# Changing a minibinder for a Tudor domain-containing protein

The target was a Tudor domain-containing protein from Onchocercidae.

Target sequence, possibly a single domain: MAGTPPRRHFKSLFANYSASPGLSAALKIPGIFRHYDASHRQFTCTLMDDERLYDALQMQMNEIYSNENECNVALRVKRMGIYAAHVNDSWKRVRVDQIDYDTNQCSIETVDDGQLLKLSRYELFVLHPKLLTNQYKRTFGVRFVLPRKCGSIFSIIN

Starting minibinder sequence: MTKKEKMKKYLEEHSDEIDEINEKIDSGEATAEDIKELSKIFSEAMGEDYADNGNKIVIYIFYN

Co-folded model of the target and the binder:
């Protein structure tokens, strides 16, 4: 199995990114909206520059896991491990954030879309190594955190 | 009128809508469409055409 992709790479990228206050938008980030997480005041996009890689990954995920010989339930599910899962009629790369050993339920995140959900550990499959190497050695979900008062927007109006 | 003054005037003219969206974000009631609408308002304030709908979005990062 290929190595685990870096944790929080998405959040670290976002945290290191800031624009000059009070000026015209110094940073314009075109992207594709994927998921809004209201409880954490954040949303996830795919950067426009990554759109082709995201699409290629999704095509390869669905192609590989349409073959039943590739659908191998992960025997040892680990916290922060990356697996394949069938989510909303599509195969996604997922990271396990927590494991409830009493119920065999896992809290997971689709790392390329930012969707949070719970799956049985038996719905987690071994991720094919080529889906974590080369151009896929990183995640494509970029998380943007909204400030509590949306101060940037409010300050512009003032 | 300068570009900065036009942008400020536009945002002031849409302040009620921006405030409504901010309240929804703060209360956890905001939707993906609300986030996209906020992006659209800022694109228009910047004097840029908001050409794509659907899931395409422009995120503007500016902070106090």
């Amino acid at each position: 199995m290929a190595g685990t992709p870096p944790r929080r790479h998405f959040k670290s990228l976002f945290a290191n990114y800031s624009a000059s206050p009070g000026l015209s938008a110094a940073l314009k980030i075109p992207g594709i909206f994927r998921h809004y997480d209201a409880s954490h005041r954040q949303f996830t996009c795919t950067l426009m520059d990554d759109e082709r890689l995201y699409d290629a990954l999704q095509m390869q995920m669905n192609e590989i896991y349409s073959n039943e010989n590739e659908c191998n339930v992960a025997l040892r599910v680990k916290r922060m491990g990356i697996y394949a899962a069938h989510v909303n009629d599509s195969w996604k790369r997922v990271r396990v954030d927590q494991i409830d050993y009493d119920t065999n339920q896992c809290s997971i995140e689709t790392v390329d879309d930012g969707q949070l959900l719970k799956l049985s550990r038996y719905e987690l499959f071994v991720l094919h190594p080529k889906l974590l190497t080369n151009q896929y050695k990183r995640t494509f979900g970029v998380r943007f955190v909204l400030p509590r008062k949306c101060g940037s927007i409010f300050s512009i109006i003032n | 009128m300068t570009k900065k003054e036009k942008m400020k005037k536009y945002l002031e003219e849409h302040s009620d809508e921006i405030d409504e969206i901010n309240e929804k974000i703060d209360s956890g009631e905001a939707t993906a469409e609300d986030i996209k609408e906020l992006s659209k308002i800022f694109s228009e304030a910047m004097g840029e055409d908001y050409a794509d709908n659907g899931n395409k979005i422009v995120i503007y990062i500016f902070y106090n």

All structures and binding outcomes described here were predicted by computer, and none was measured in a laboratory.

Mutant 1. The starting binder received Ile25Thr, Met46Ile, Ile57Trp and Asn64Tyr. Ile25 had lain against the target's Leu146 and hydrogen-bonded through its backbone to target Arg41. Ile57, on the binder's strand, had paired backbones with target Gly31 and rested against Gly31 and Phe33, while Met46 and Asn64 had no consistent partner. The mutant ranked far lower than the start and was dropped. It could not be placed reliably on the target. Tryptophan may have crowded the paired strands, or threonine may have weakened a nonpolar contact, but neither was tested alone.

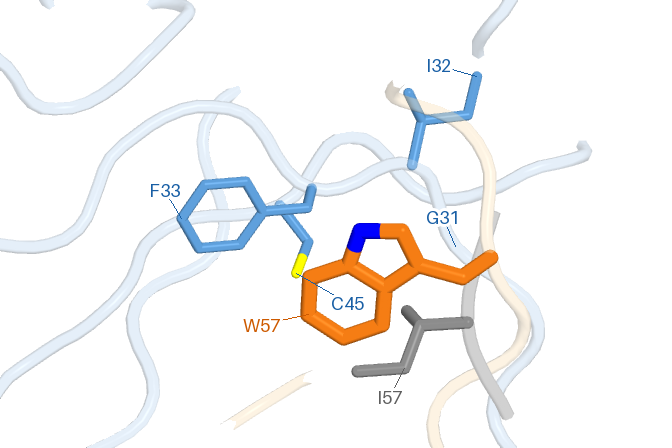
Ile57Trp beside target Gly31, Ile32, Phe33 and Cys45, with the old side chain in gray, the new one in orange and the target's residues in blue. Here and below, any dashes link polar atoms that lie close in one sampled model; the text follows the consensus of the predictions, so the two can differ.

Mutant 2. Thr31Val altered a binder loop residue that had only grazed target Tyr36, and Lys36Glu reversed the charge of a residue in the second helix that had leaned on target Phe33. The pair ranked lower, leaving the start as the best design so far. No dependable bound arrangement emerged. Lysine's long, positively tipped side chain may suit an aromatic ring better than glutamate does, though the loop change could also have been responsible.

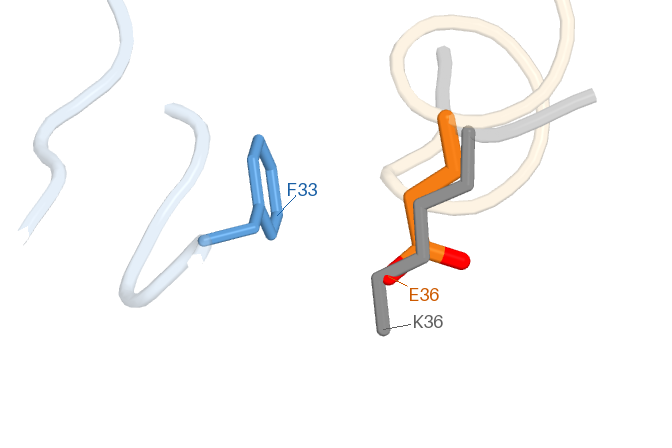
The binder's Lys36Glu change next to target Phe33.

Mutant 3. Lys36Glu appeared again, now with Glu12Thr and Ile18Val in the first helix and Phe62Val on the strand. Lys36 had touched target Phe33, Glu12 and Ile18 had no lasting contacts, and Phe62 had brushed target Leu23, Ala25, Ser152 and Ile156. Against the start, this combination ranked far lower and was discarded. Its position on the target was uncertain. The repeat cast more suspicion on Lys36Glu without isolating it, since the loss of the binder's Phe62 ring might have mattered too.

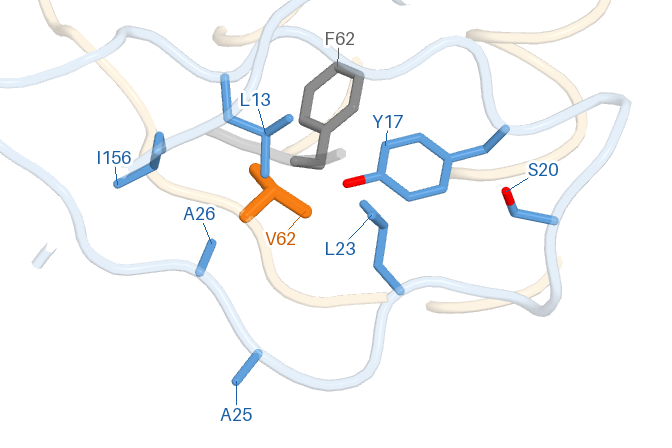
Phe62Val among target residues including Leu23, Ala25, Ala26 and Ile156.

Mutant 4. Ala32Asp changed a residue at the start of the second helix that had touched target Phe33, and Tyr60Trp enlarged a strand residue lying against target Lys28. This mutant ranked higher and became the best design so far. Both contacts survived, and Asp32 added a hydrogen bond to the backbone of target Tyr36. The binder also shifted, bringing its Val58 against target Lys28, its Phe62 against target Leu13, and its Tyr63 into backbone pairing with target Ala25. The new polar anchor and longer strand pairing plausibly helped, although the credit could not be divided between the changes.

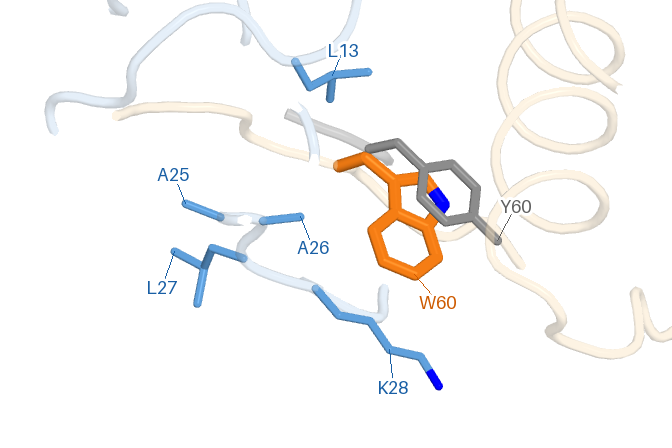
Tyr60Trp with target Leu13 and the stretch from Ala25 to Lys28.

Mutant 5. Gly28Gln and Ala30Leu enlarged residues in the loop between the binder's helices. Gly28 had just reached target Ala38, and Ala30 had sat against target Tyr36. The result ranked far lower than mutant 4 and was set aside. Leu30 still met Tyr36, but Gln28 found no regular partner and the binder moved. Its strand end and Ile57 gained contacts with target Leu27 and Cys45, respectively, while its Ile25 lost target Arg41 and Leu146 and its Asp26 lost a salt bridge to Arg41. Extra bulk in the loop may have levered the end of the first helix away.

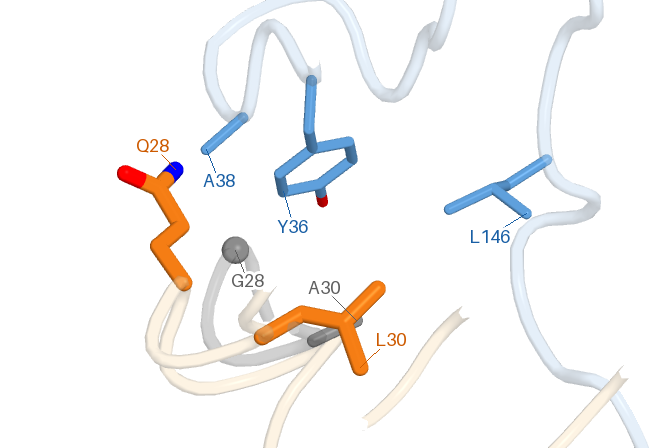
Ala30Leu and Gly28Gln near target Tyr36, Ala38 and Leu146.

Mutant 6. The only change was Tyr50Val, in the loop between the second helix and the strand, where tyrosine had made no sustained contact with the target. It ranked higher than mutant 4 and was carried forward. Valine made no sustained contact either, so the interface did not explain the gain. One possibility is that the smaller side chain helped the loop position the strand.

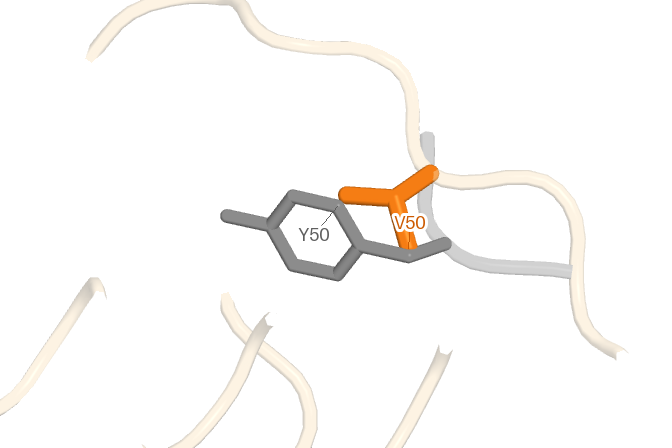
Tyr50Val on the binder, with no target residue near enough to draw.

Mutant 7. Ile59Leu and Tyr63Val came together. The binder's Ile59 had paired backbones with target Ile29 and nestled among Ile29, Phe43, Cys45 and Phe144, while Tyr63, just past the strand, had touched and hydrogen-bonded to target Ala25. This mutant ranked far lower, and mutant 6 remained the best design so far. Leu59 kept the same partners, but Val63 lost the backbone bond and only skimmed target Ser24 and Ala25. A loosened strand end was a likely cause, although leucine's different branching might also have fitted the hydrophobic patch less well.

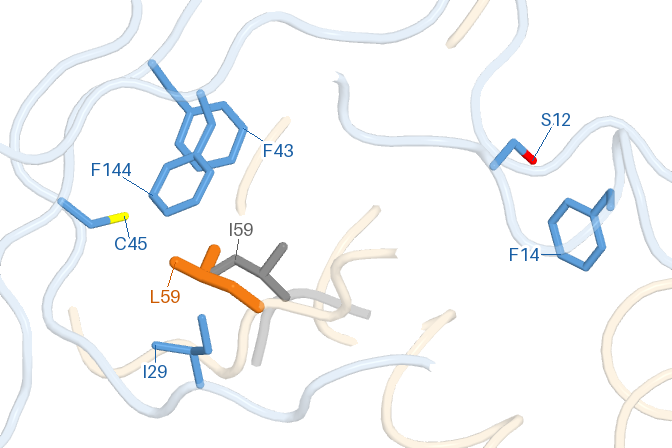
Ile59Leu among target residues including Ile29, Phe43, Cys45 and Phe144.

Mutant 8. Glu17Arg reversed a charge in the first helix, and Asp49Glu lengthened an acidic loop residue. Neither old residue had a stable partner on the target. The ranking was essentially unchanged, so mutant 6 stayed. The new side chains also remained free of the target. Elsewhere, binder Asn22 gained a hydrogen bond to the backbone of target Gly151, and binder Ile61 lost touch with target Phe10. The changes were probably tolerated because they lay outside the interface.

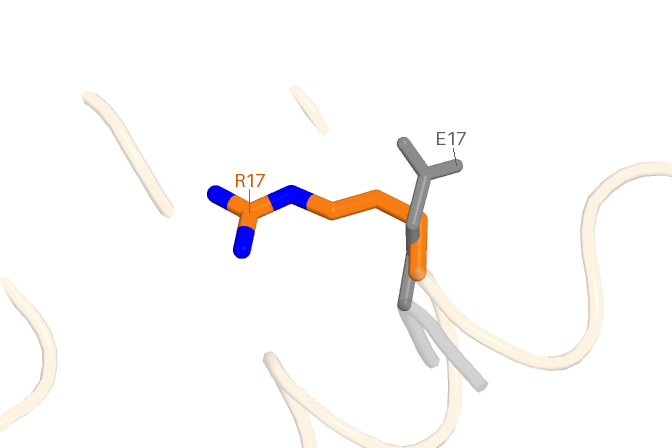
Glu17Arg on the binder, too far from the target for any of its residues to appear.

Mutant 9. This mutant combined Glu12Phe, Asn22Met, Asp32His and Lys56Asn. In the first helix, Glu12 had grazed target Phe154 and Asn22 had touched target Cys150. Asp32 had engaged target Phe33 and Tyr36, and Lys56, on the strand, had lain against target Met48. It ranked far lower than mutant 6 and was not kept. Phe12 and Met22 reached target Ile157 and Pro147, respectively, but His32 lost the hydrogen bond to Tyr36 and Asn56 kept only faint contacts. Binder Lys36 also left target Phe33, and binder Ile59 left target Ile29 and Cys45. The new nonpolar contacts apparently could not offset these losses.

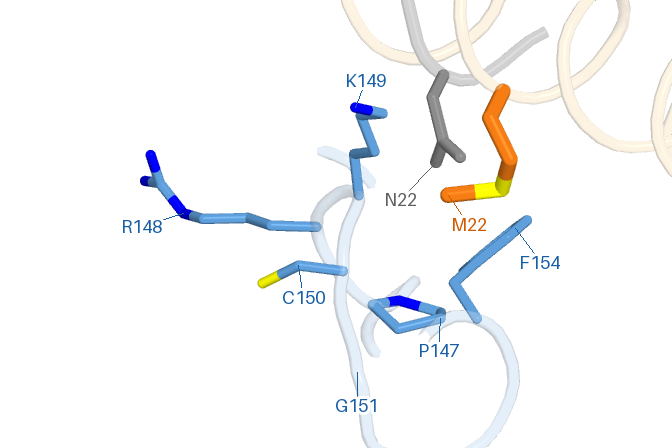
Asn22Met beside target Pro147 through Gly151, and Phe154.

Mutant 10. Lys8Met replaced a first-helix residue that had rested on target Ile157, and Ala30Ile enlarged the loop residue against target Tyr36. Mutant 6 held its place, as the pair ranked far lower. Both contacts persisted, and Met8 also reached target Tyr17. However, binder Asp32 lost its hydrogen bond to Tyr36, and binder Ile57 traded its packing against target Gly31 and Ile32 for Cys45. Together with mutant 5, this suggested that position 30 has little room to spare, though it was never changed alone.

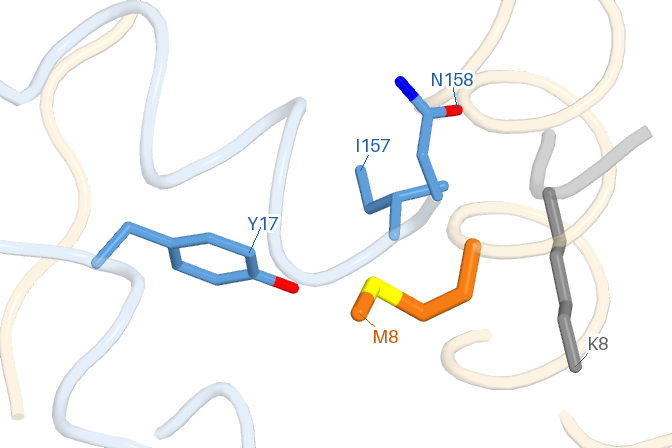
Lys8Met with target Tyr17, Ile157 and Asn158.

Mutant 11. Lys4Glu and Met7Val changed first-helix residues with no regular target contact. With them came Val58Ile, on the strand against target Lys28, and Tyr63Phe, at the residue that had touched and paired with target Ala25. The combination ranked higher than mutant 6 and became the best design so far. Val7 settled against target Leu23, and Glu4 lightly brushed target Ser20 through Leu23. Ile58 stayed on Lys28, while Phe63 kept the backbone bond to Ala25 and now lay against target Leu27. Better hydrophobic packing on these leucines was a reasonable explanation, but no single change could be credited.

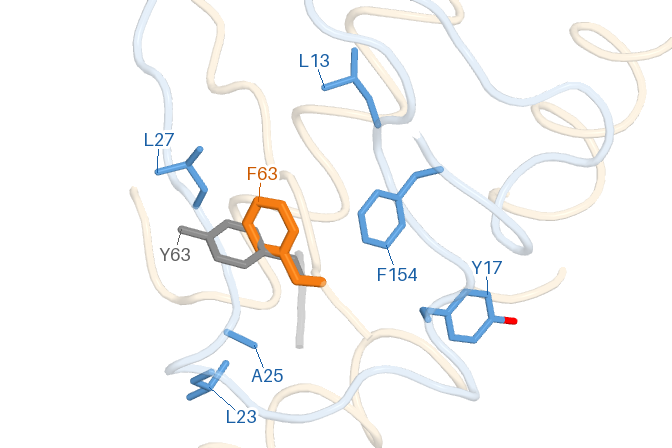
Tyr63Phe among target residues including Leu23, Ala25 and Leu27.

Mutant 12. Met46Pro was made alone, near the end of the second helix, where methionine had by now come to rest on target Leu23. Compared with mutant 11, it ranked far lower and was dropped. The prediction gave no trustworthy placement for the binder. Proline lacks the backbone hydrogen that a helix uses for bonding, so it may have distorted the helix as well as removing methionine's nonpolar reach.

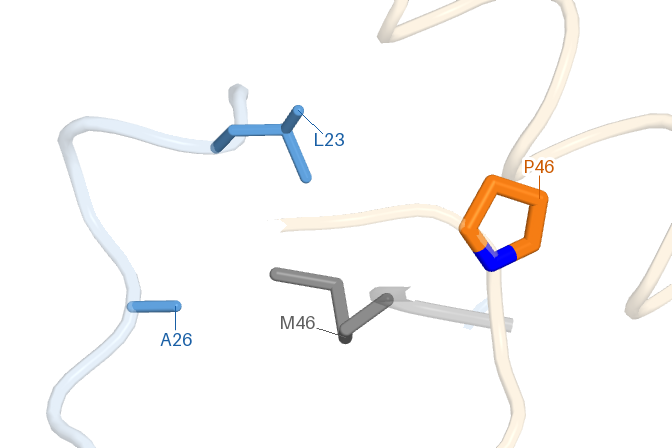
Met46Pro near target Leu23 and Ala26, with the mutant laid onto the earlier design's pose.

Mutant 13. Gly28Ile was paired with Asp49Glu, both in binder loops. Gly28 had made only glancing contact with target Ala38, and Asp49 had no consistent partner. This mutant ranked about level with mutant 11, and neither change was kept. Ile28 made fuller contact with Ala38, to no evident benefit, and Glu49 stayed unengaged. Since position 28 could accept a larger side chain, Ala30Leu looked the likelier culprit in mutant 5, although glutamine and isoleucine need not behave alike.

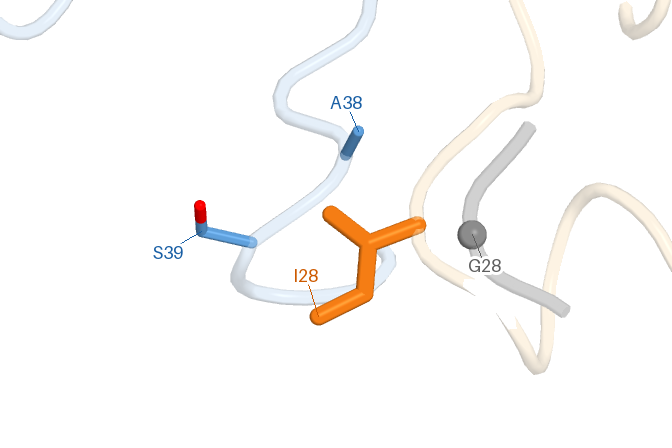
Gly28Ile next to target Ala38 and Ser39.

Mutant 14. Glu12Tyr put an aromatic ring in the first helix, where glutamate had lightly touched target Tyr17. The ranking hardly moved, and mutant 11 remained the best design so far. The binder shifted, with its Tyr12 against target Lys11 and its Lys8 against target Leu23. These contacts may have been too peripheral to add much to the predicted binding.

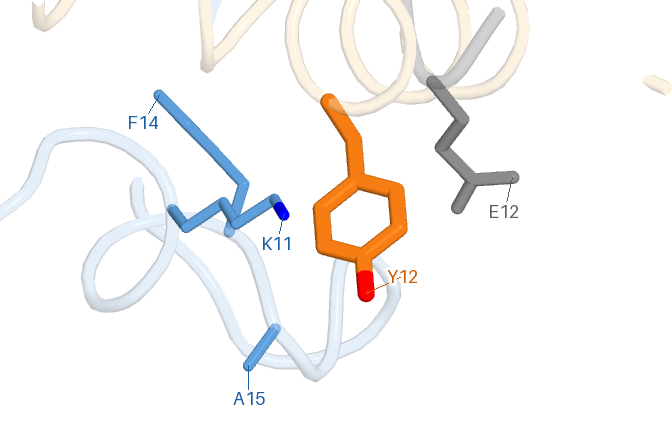
Glu12Tyr with target Lys11, Phe14 and Ala15.

Mutant 15. Asn55Phe replaced the loop residue just before the binder's strand, which had both paired backbones with target Phe33 and rested against it. On its own, this change ranked far lower than mutant 11 and was discarded. No reliable complex was predicted. Asparagine readily adopts turn conformations that are less comfortable for phenylalanine, so the change may have disturbed the entry into the strand. The ring may also have been too large for the site.

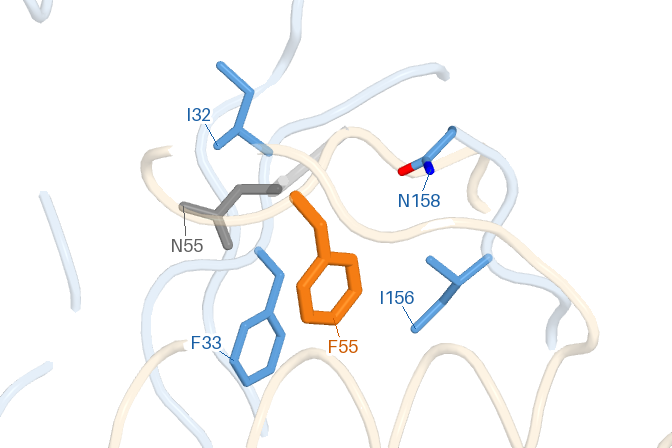
Asn55Phe near target Ile32, Phe33, Ile156 and Asn158.

Mutant 16. Asp19Ser removed a negative charge from the first helix, at a position with no persistent target contact. It ranked about the same as mutant 11 and was not carried forward. Serine found no partner either, which suggested that this side chain mattered little to the interface.

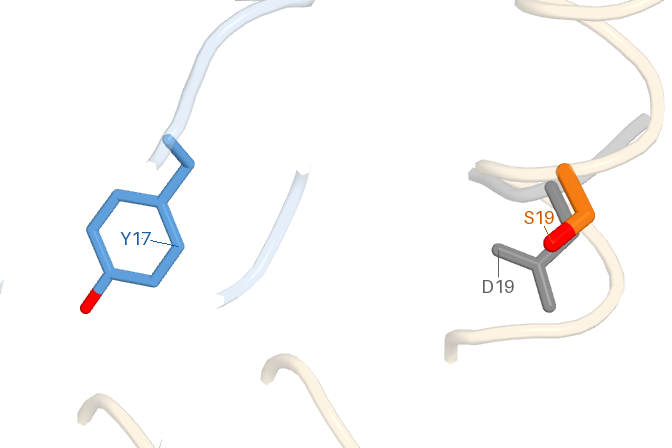
Asp19Ser on the binder, shown with target Tyr17.

The best design overall was mutant 11, which carried Lys4Glu, Met7Val, Ala32Asp, Tyr50Val, Val58Ile, Tyr60Trp and Tyr63Phe. It ranked far higher than the start, and its interface was predicted with confidence.

Final sequence: MTKEEKVKKYLEEHSDEIDEINEKIDSGEATDEDIKELSKIFSEAMGEDVADNGNKIIIWIFFN

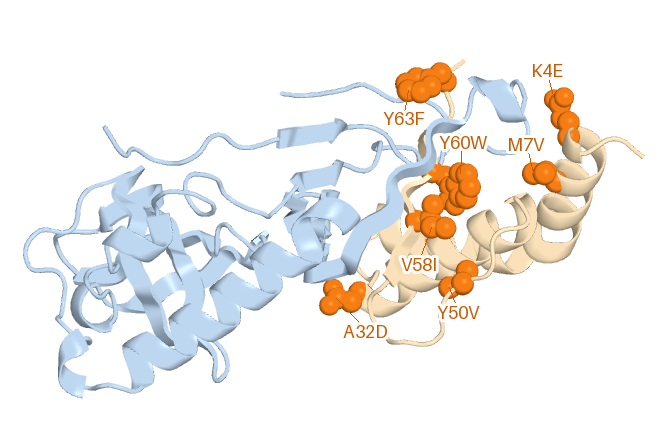
The whole final complex, with the target in pale blue, the binder in pale orange and the side chains that differ from the start as orange spheres.

For this target, the predictions favored a binder strand running alongside the target's own, with binder residues 55, 57, 59, 61 and 63 making backbone hydrogen bonds to target Phe33, Gly31, Ile29, Leu27 and Ala25, respectively. The preferred strand began after Asn55 and had isoleucine at 57, 59 and 61, with Ile59 set among target Ile29, Phe43, Cys45 and Phe144. Aromatic residues filled positions 60, 62 and 63. Target Lys28 was met by the binder's Ile58 and Trp60 and by a salt bridge from its Glu48.

On the helices, the favored design placed nonpolar Val7 and Met46 against target Leu23, and Leu11, Ile18, Leu38 and Phe42 over the patch formed by target Phe14 and Tyr17. Binder Asp32, Ile35 and Lys36 gathered around target Phe33, with Asp32 bonding to the backbone of target Tyr36, while binder Ile25 and Asp26 held target Arg41. Away from the interface, valine was preferred to tyrosine at binder position 50.

The clearest things to avoid in the binder were proline at 46 and phenylalanine at 55, each tested alone. Combined changes also argued, less directly, against bulk at 30 or 57, glutamate at 36, histidine at 32 and valine at 62 or 63. Extra contacts from positions 12 and 28 brought no predicted gain, so the predictions favored protecting the strand pairing and its neighboring polar anchors over reaching for more surface.